Binder design against UPF0297 protein SPCG_0205 from Streptococcus pneumoniae

Target sequence: MGFTEETVRFKLDDSNKKEISETLTDVYASLNDKGYNPINQIVGYVLSGDPAYVPRYNNARNQIRKYERDEIVEELVRYYLKGQGVDL

Starting binder: DNASNVSPAELERFTEELERMGENVMRALLAGNRRRFLRYLRNLIAFIQDNREAMQEFYRSEKARHGHPIEYDAEDFVDDLLDMLERALALVEQ

Backbone model:
């Protein structure tokens, strides 16, 4: 009895990547709930690469660690450009 | 280690300014203020470029403080960060 293609696809589906923007929103809320300045902590993570800027509360540290910091920066820029009407 | 010429007081001042500048960039981005975003991002890039040793020591200090092994050389970390910020700048300047 081995794993099937459906099993592999199910694992990929279980690891379905939250949109980075959804992850950032969730991390922001978790930071706010813990009384941090969320912008300061997210910026600290991006600038240092150190996930300790984000607490473990609500699994926030693990959520943000799914992404490389260049992916996070790129998503923030894409969000901004989309808000300015640029079609990416 | 013995390559660091950055005093603890100097590192503290650098860290405070770095975080303030980073917050300004992010707040301008979220506000949709293109002019401020570009200006603040250019200033942040220049600040890091002008203070590479302090930025390297910031990276080392943060890793040591949190007990995590250093994943890259500090010079490579700073180069990668600057490249990331410069790419973000280029995307918006178009």
């Amino acid at each position: 009895m081995g794993f099937t293609e459906e099993t592999v696809r199910f694992k990929l589906d279980d690891s379905n990547k939250k949109e980075i923007s959804e992850t950032l929103t969730d991390v922001y809320a978790s930071l706010n709930d813990k009384g941090y300045n969320p912008i300061n902590q997210i910026v600290g993570y991006v600038l240092s690469g150190d996930p300790a800027y984000v607490p473990r509360y609500n699994n926030a540290r693990n959520q943000i660690r799914k992404y490389e910091r260049d992916e996070i920066v790129e998503e923030l820029v894409r969000y901004y450009l989309k808000g300015q009407g640029v079609d990416l | 280690d013995n390559a660091s010429n950055v005093s603890p007081a100097e590192l503290e001042r650098f860290t405070e300014e770095l975080e303030r500048m980073g917050e300004n960039v992010m707040r301008a981005l979220l506000a949709g203020n293109r002019r401020r975003f570009l200006r603040y991002l250019r200033n942040l890039i220049a600040f890091i470029q002008d203070n590479r040793e302090a930025m390297q020591e910031f990276y080392r200090s943060e890793k040591a403080r949190h007990g995590h092994p250093i994943e890259y050389d500090a010079e490579d970390f700073v180069d990668d960060l600057l490249d990331m910020l410069e790419r973000a700048l280029a995307l918006v300047e178009q």

Every structure, and every gain, loss or tie in binding, is computed rather than measured.

1. Problem: Does binding suffer when the binder has lysine in place of Gly32, tyrosine in place of Leu44, lysine in place of Tyr72 and tryptophan in place of Met84? In the starting binder, our first reference, Met84 rests against target Arg69, Asp70 and Val73; the others make little or no contact. Solution: It does; predicted binding suffers badly, and no reliable complex emerges. Tryptophan may be too bulky, but no change is tested alone.

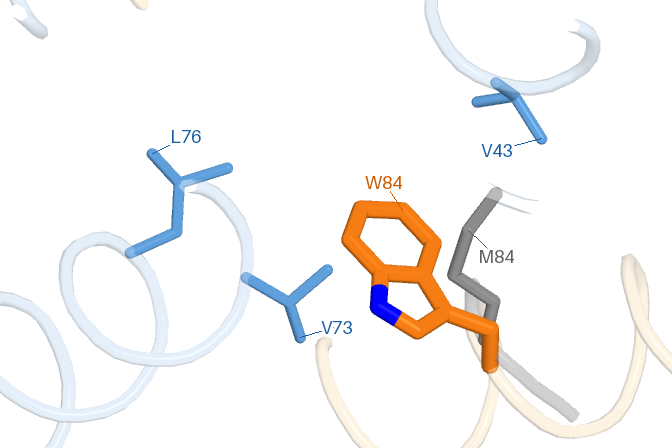
Tryptophan (new, orange) in place of Met84 (old, gray) beside target Val43, Val73 and Leu76 (blue), with the old binder overlaid on the new pose. Throughout, dashed lines are the polar contacts of just the one model drawn; only those that persist from model to model count as bonds in the text.

2. Problem: How is recognition affected by methionine in place of Gly22 and arginine in place of Glu62? Gly22 grazes target Val43 and Leu47, while Glu62 hydrogen-bonds to target Tyr53 near the like-charged target Asp50. Solution: Predicted recognition falls sharply, leaving the binder's placement uncertain. Crowding at position 22 or loss of the hydrogen bond may outweigh any relief of repulsion.

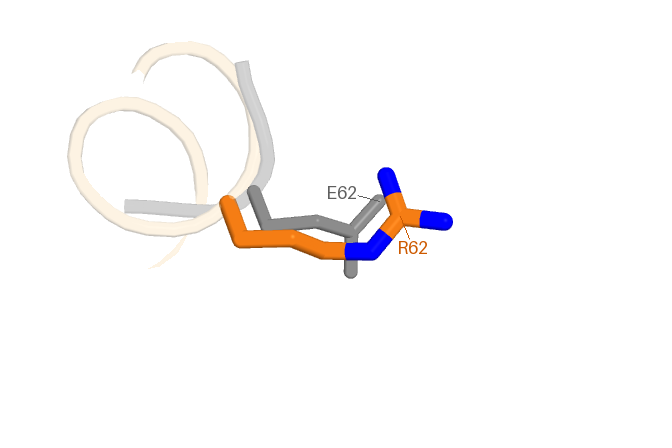
Arginine in place of Glu62, overlaid on the new pose, with no target residue close enough to draw.

3. Problem: Do glutamine in place of Tyr72 and phenylalanine in place of Arg87 raise binding? Tyr72 has no lasting partner; Arg87 forms a salt bridge with target Asp70. Solution: They don't; predicted binding is flat, and the reference stays. Phe87 leans on target Glu74, which, with contacts gained elsewhere, may offset the lost bridge.

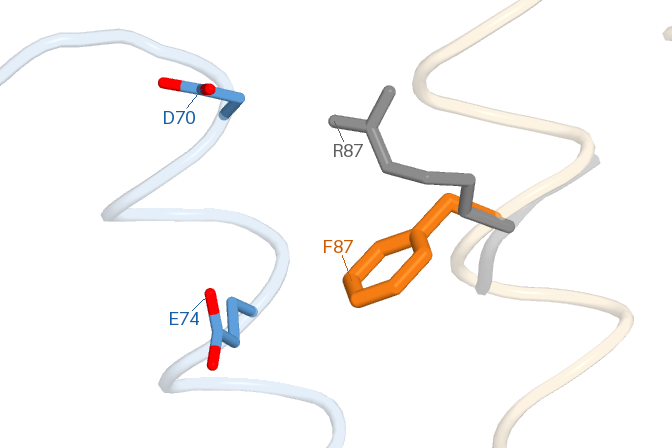
Phenylalanine in place of Arg87, with target Asp70 and Glu74.

4. Problem: Is a candidate with phenylalanine in place of Leu29, isoleucine in place of both Leu30 and Val92, and valine in place of Arg34 an upgrade? Leu29 meets target Leu76 and Tyr80, and Leu30 meets target Ile39. Val92 and, faintly, Arg34 also touch target Tyr80. Solution: No, it is a large predicted downgrade, without a dependable pose. Reshaping this hydrophobic patch probably spoils its fit.

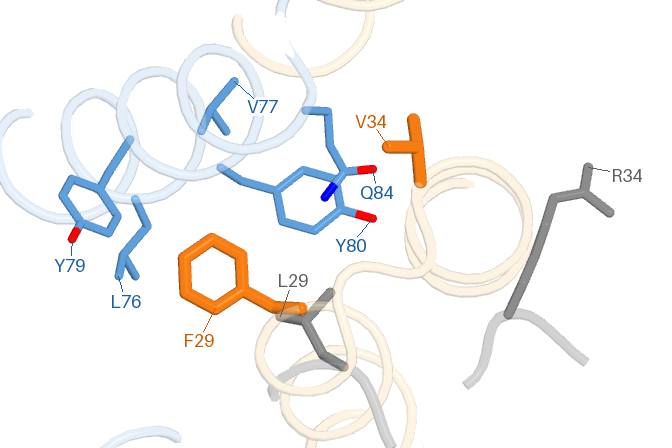
Phenylalanine in place of Leu29 and valine in place of Arg34, with target Leu76, Val77 and Tyr80.

5. Problem: Is binding worse or better with only phenylalanine in place of Leu29, the first-helix residue against target Leu76 and Tyr80? Solution: Far worse, by prediction. Again no trustworthy pose appears, suggesting that this site fits leucine but not a larger, rigid ring.

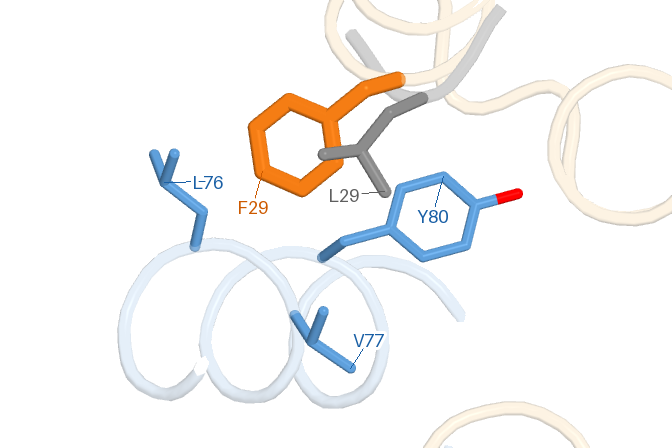
Phenylalanine in place of Leu29, with target Leu76, Val77 and Tyr80.

6. Problem: Is binding damaged by threonine in place of Glu19, valine in place of Met26, leucine in place of Arg27 and tyrosine in place of Glu62? Both glutamates hydrogen-bond to target Tyr53, Arg27 touches target Ile39, and Met26 spans target Ile39, Val43 and Leu76. Solution: It is; predicted binding drops steeply, with no clear docking arrangement. Valine's shorter reach or the lost glutamates could be responsible.

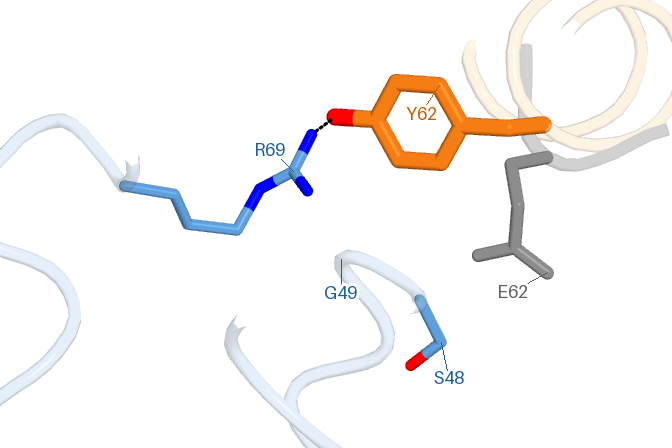
Tyrosine in place of Glu62, overlaid on the new pose, with target Ser48, Gly49 and Arg69.

7. Problem: What does tyrosine in place of His66 do to recognition? This third-helix histidine lies against target Asp50 and Ala52, hydrogen-bonding to the aspartate. Solution: Predicted recognition suffers. Tyr66 keeps the packing but loses the bond, which seems to matter even though binder His68 gains one to the same aspartate.

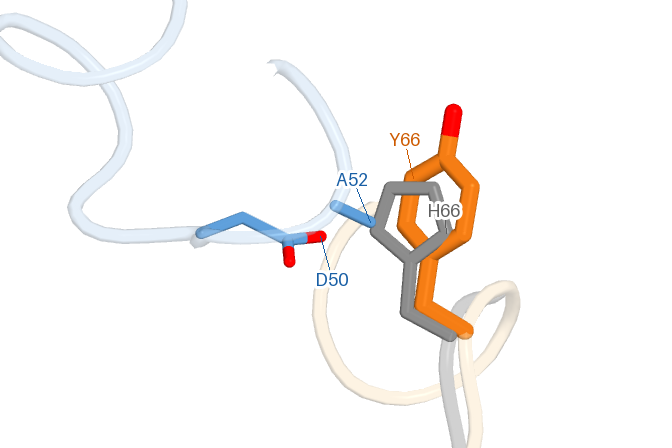
Tyrosine in place of His66, with target Asp50 and Ala52.

8. Problem: Does tryptophan in place of Phe58, a third-helix residue resting on target Ser48, raise binding? Solution: It does in the prediction, and this candidate becomes the reference. Trp58 covers target Leu47 as well, while binder Leu29 gains target Val77 and Leu81, and binder Leu30 gains target Tyr80. Broader hydrophobic packing apparently outweighs hydrogen bonds lost by binder Glu19 and Glu23.

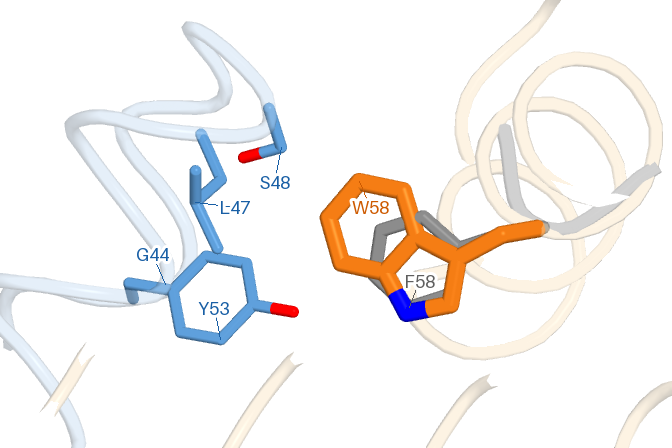
Tryptophan in place of Phe58, overlaid on the new pose, with target Leu47, Ser48 and Tyr53.

9. Problem: Are phenylalanine in place of Arg27 and histidine in place of Phe77 an upgrade? Arg27 contacts target Ile39, and Phe77 contacts target Leu47 and Ser48. Solution: Yes, a slight predicted upgrade, and both enter the reference. Phe27 stays on target Ile39, plausibly a better match for that nonpolar residue. His77 has no steady contact, but binder Tyr59 now hydrogen-bonds to the backbone of target Leu47. Either change could explain the gain.

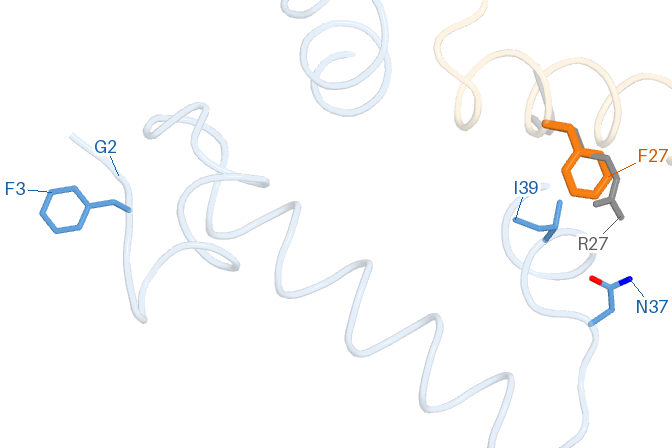
Phenylalanine in place of Arg27, with target Phe3, Asn37 and Ile39.

10. Problem: Is binding worse or better with methionine in place of Glu19 and glycine in place of Arg36? Glu19 now only brushes target Asn40, and Arg36 has no regular partner. Solution: Worse, as modelled. Met19 reaches target Val43, but binder Tyr59 loses its bond to the target backbone and binder Phe37 leaves target Leu81. Glycine may loosen the second helix.

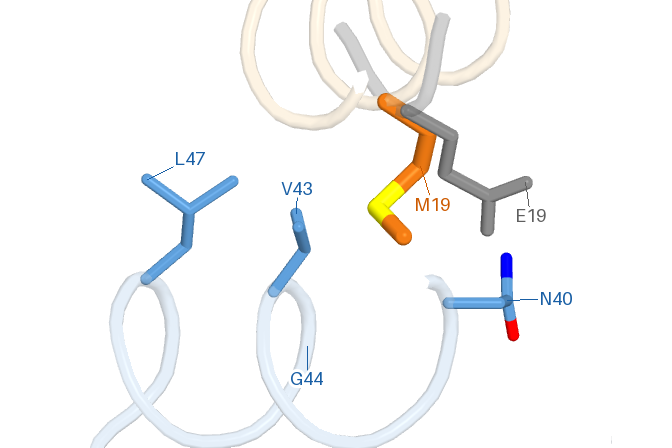
Methionine in place of Glu19, with target Asn40, Val43 and Leu47.

11. Problem: Does alanine in place of Glu23, which lies against target Asn40 and hydrogen-bonds to it, damage binding? Solution: It does; predicted binding suffers greatly, and the binder cannot be placed reliably. Alanine is perhaps too small to support this stretch of the first helix against the target.

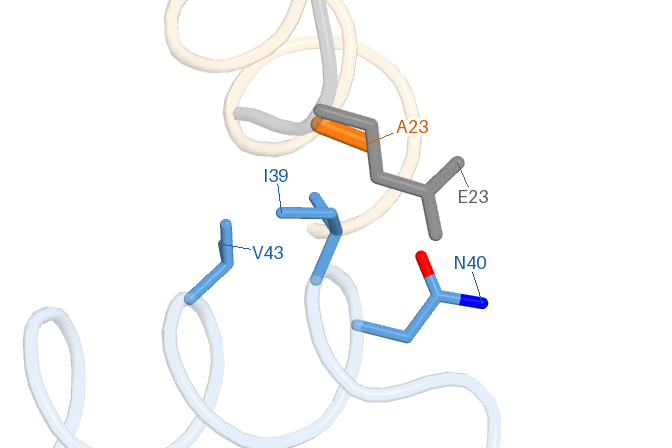
Alanine in place of Glu23, with target Ile39, Asn40 and Val43.

12. Problem: How does recognition respond to methionine in place of Leu18, lysine in place of Glu23, tyrosine in place of Phe27 and isoleucine in place of Phe37? The old residues touch target Leu47, Asn40, Ile39 and Leu81, respectively. Solution: Predicted recognition suffers. The binder shifts: Met18 keeps its partner, Tyr27 adds a hydrogen bond to target Asn37, Ile37 meets target Tyr80, and Lys23 only skims the surface. Packing lost by binder Leu29 and Leu30 may explain the decline.

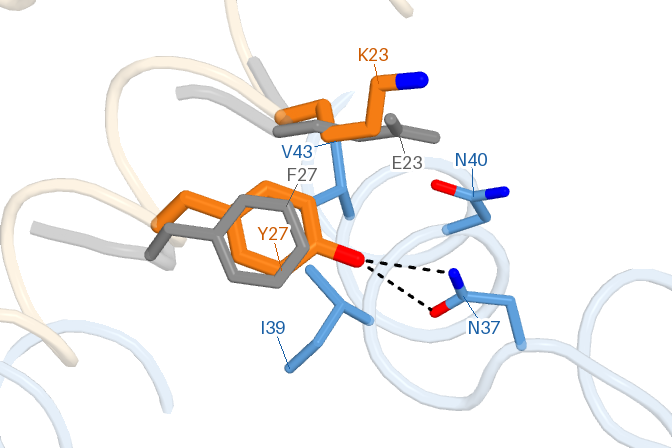
Lysine in place of Glu23 and tyrosine in place of Phe27, with target Asn37, Ile39 and Asn40.

13. Problem: Do histidine in place of Glu19 and arginine in place of His66 raise binding? Glu19 grazes target Asn40; His66 hydrogen-bonds to target Asp50. Solution: They don't; they greatly lower predicted binding. His19 makes only glancing contacts, and Arg66 forms a salt bridge with target Asp50. That bridge seemingly cannot repay the packing lost on target Tyr80 and Leu81.

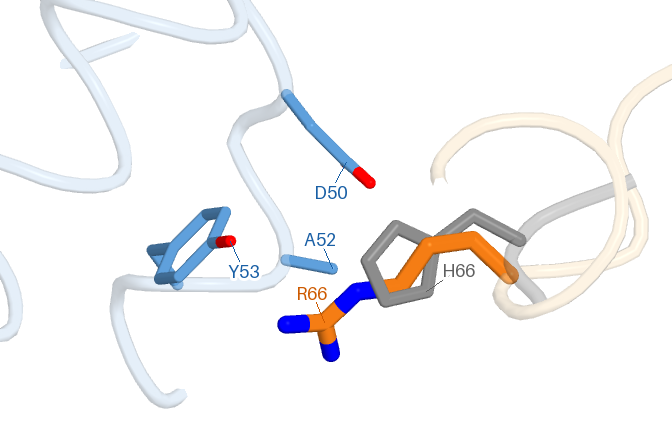
Arginine in place of His66, with target Asp50, Ala52 and Tyr53.

14. Problem: Is it an upgrade to put phenylalanine in place of Arg65, histidine in place of Arg87, and glutamate in place of both His68 and Gln94? His68 hydrogen-bonds to target Asp50 and Arg87 pairs with target Asp70; the others touch only lightly. Solution: No, it is a large predicted downgrade. The pose moves and both interactions vanish, along with some packing on target Tyr80 and Leu81. Target Asp50 may repel binder Glu68, though the causes cannot be separated.

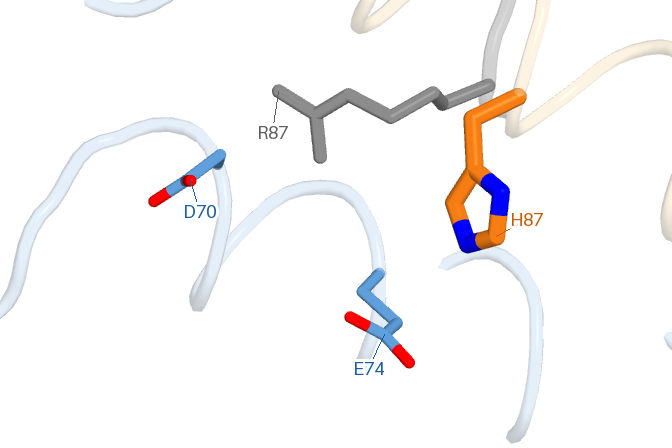
Histidine in place of Arg87, with target Asp70 and Glu74.

15. Problem: Is binding worse or better with isoleucine in place of Met84, the fourth-helix residue on target Arg69, Asp70 and Val73? Solution: Neither; predicted binding is essentially unchanged, and the reference keeps methionine. Ile84 has the same partners, so a medium-sized hydrophobic side chain appears sufficient.

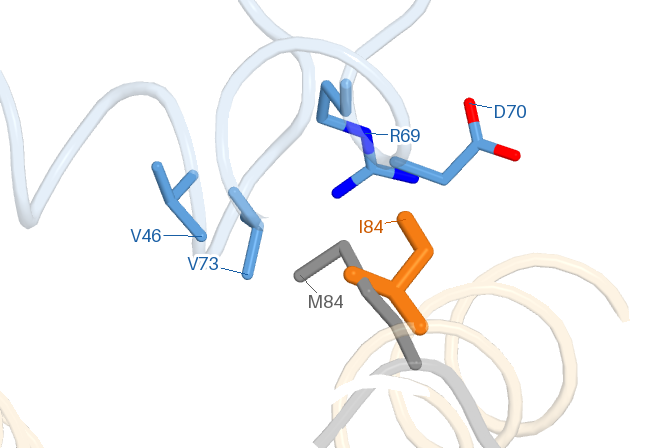
Isoleucine in place of Met84, with target Arg69, Asp70 and Val73.

16. Problem: Is binding damaged by glycine in place of Asn5, isoleucine in place of Glu23, tyrosine in place of Lys63 and proline in place of Asp73? Only Glu23 has a steady partner, target Asn40. Solution: It isn't; predicted binding improves slightly, and all four join the reference. Tyr63 hydrogen-bonds to the backbone of target Ser48 and lies on target Asp50, possibly compensating for Ile23, which merely brushes target Asn40 and Val43. The loop residues Gly5 and Pro73 make no lasting contact.

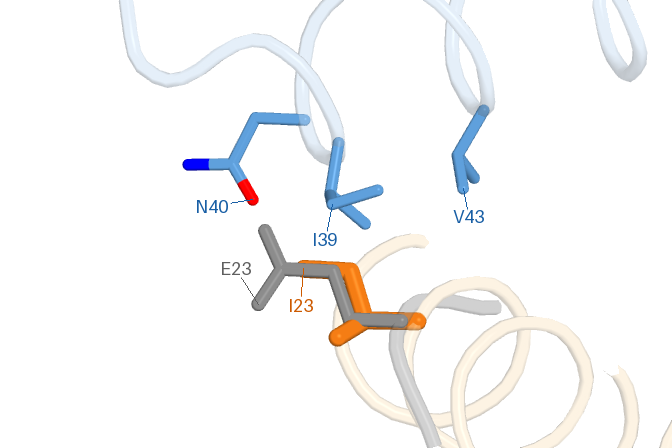
Isoleucine in place of Glu23, with target Ile39, Asn40 and Val43.

17. Problem: What happens to recognition with phenylalanine in place of both Glu19 and Trp58, arginine in place of Phe27 and asparagine in place of binder Asp50? Phe27 touches target Ile39 and Trp58 covers target Leu47 and Ser48; the others lack steady partners. Solution: Predicted recognition looks essentially the same, so the reference stays. Phe58 loses target Leu47 and binder Tyr63 disengages, but Phe19 settles on target Gly44, Leu47 and Tyr53, perhaps balancing those losses.

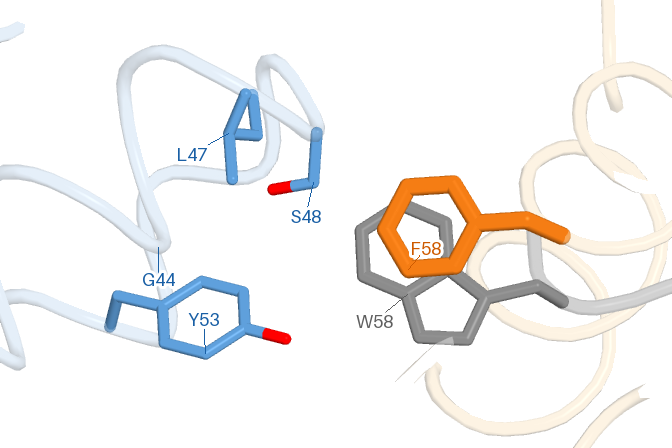
Phenylalanine in place of Trp58, with target Leu47, Ser48 and Tyr53.

18. Problem: Does lysine in place of Tyr63, the partner of target Ser48 and Asp50, raise binding? Solution: It doesn't; it sharply lowers predicted binding. Lys63 holds neither residue, and binder Leu29 and Leu30 lose contacts with target Leu76, Val77 and Tyr80. Earlier references managed with lysine, so reliance on tyrosine may stem from the changes that accompanied it, such as the loss of binder Glu23.

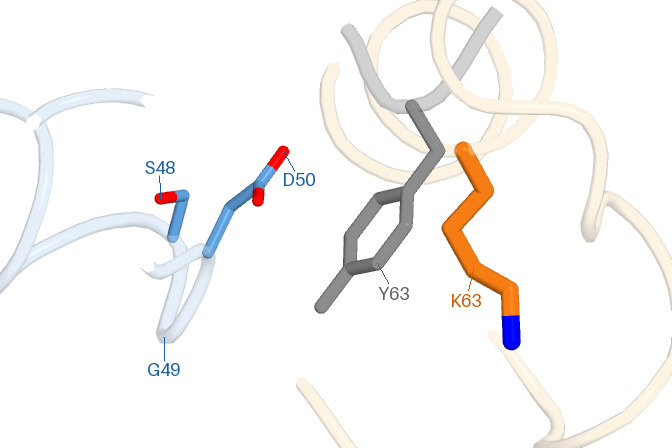
Lysine in place of Tyr63, with target Ser48, Gly49 and Asp50.

The best design is candidate 16, which also carries the changes from candidates 8 and 9 and is predicted to bind far better than the start.

Final binder: DNASGVSPAELERFTEELERMGINVMFALLAGNRRRFLRYLRNLIAFIQDNREAMQEWYRSEYARHGHPIEYPAEDHVDDLLDMLERALALVEQ

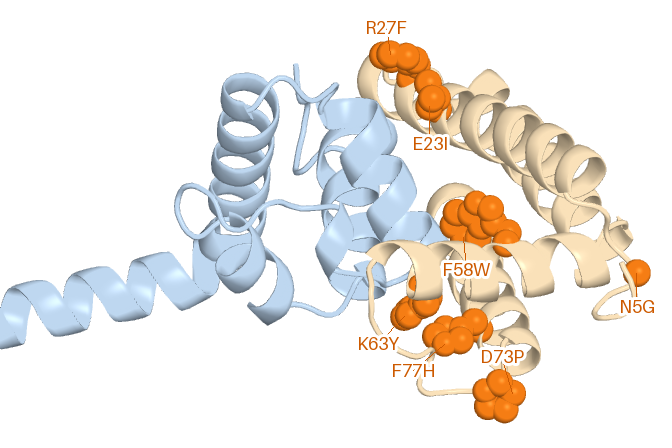
The final complex, with the target pale blue, the binder pale orange and side chains that differ from the start as orange spheres.

The predictions favor a close hydrophobic fit along the target's helices: binder Met26 and Phe27 on target Ile39, binder Leu18, Trp58 and Leu81 on target Leu47, and binder Leu29, Leu30 and Phe37 around target Tyr80 and Leu81. Binder position 58 benefits from tryptophan, position 29 prefers leucine to phenylalanine, and position 84 accepts methionine or isoleucine.

Around the target's loop at Asp50, they favor hydrogen-bonding rings: binder Tyr59 and Tyr63 to the backbone of target Leu47 and Ser48, and binder His66 and His68 to the aspartate itself. They argue against alanine at binder position 23, tyrosine at 66 and, in the final setting, lysine at 63, and against gaining a salt bridge at the cost of packing on target Tyr80 and Leu81.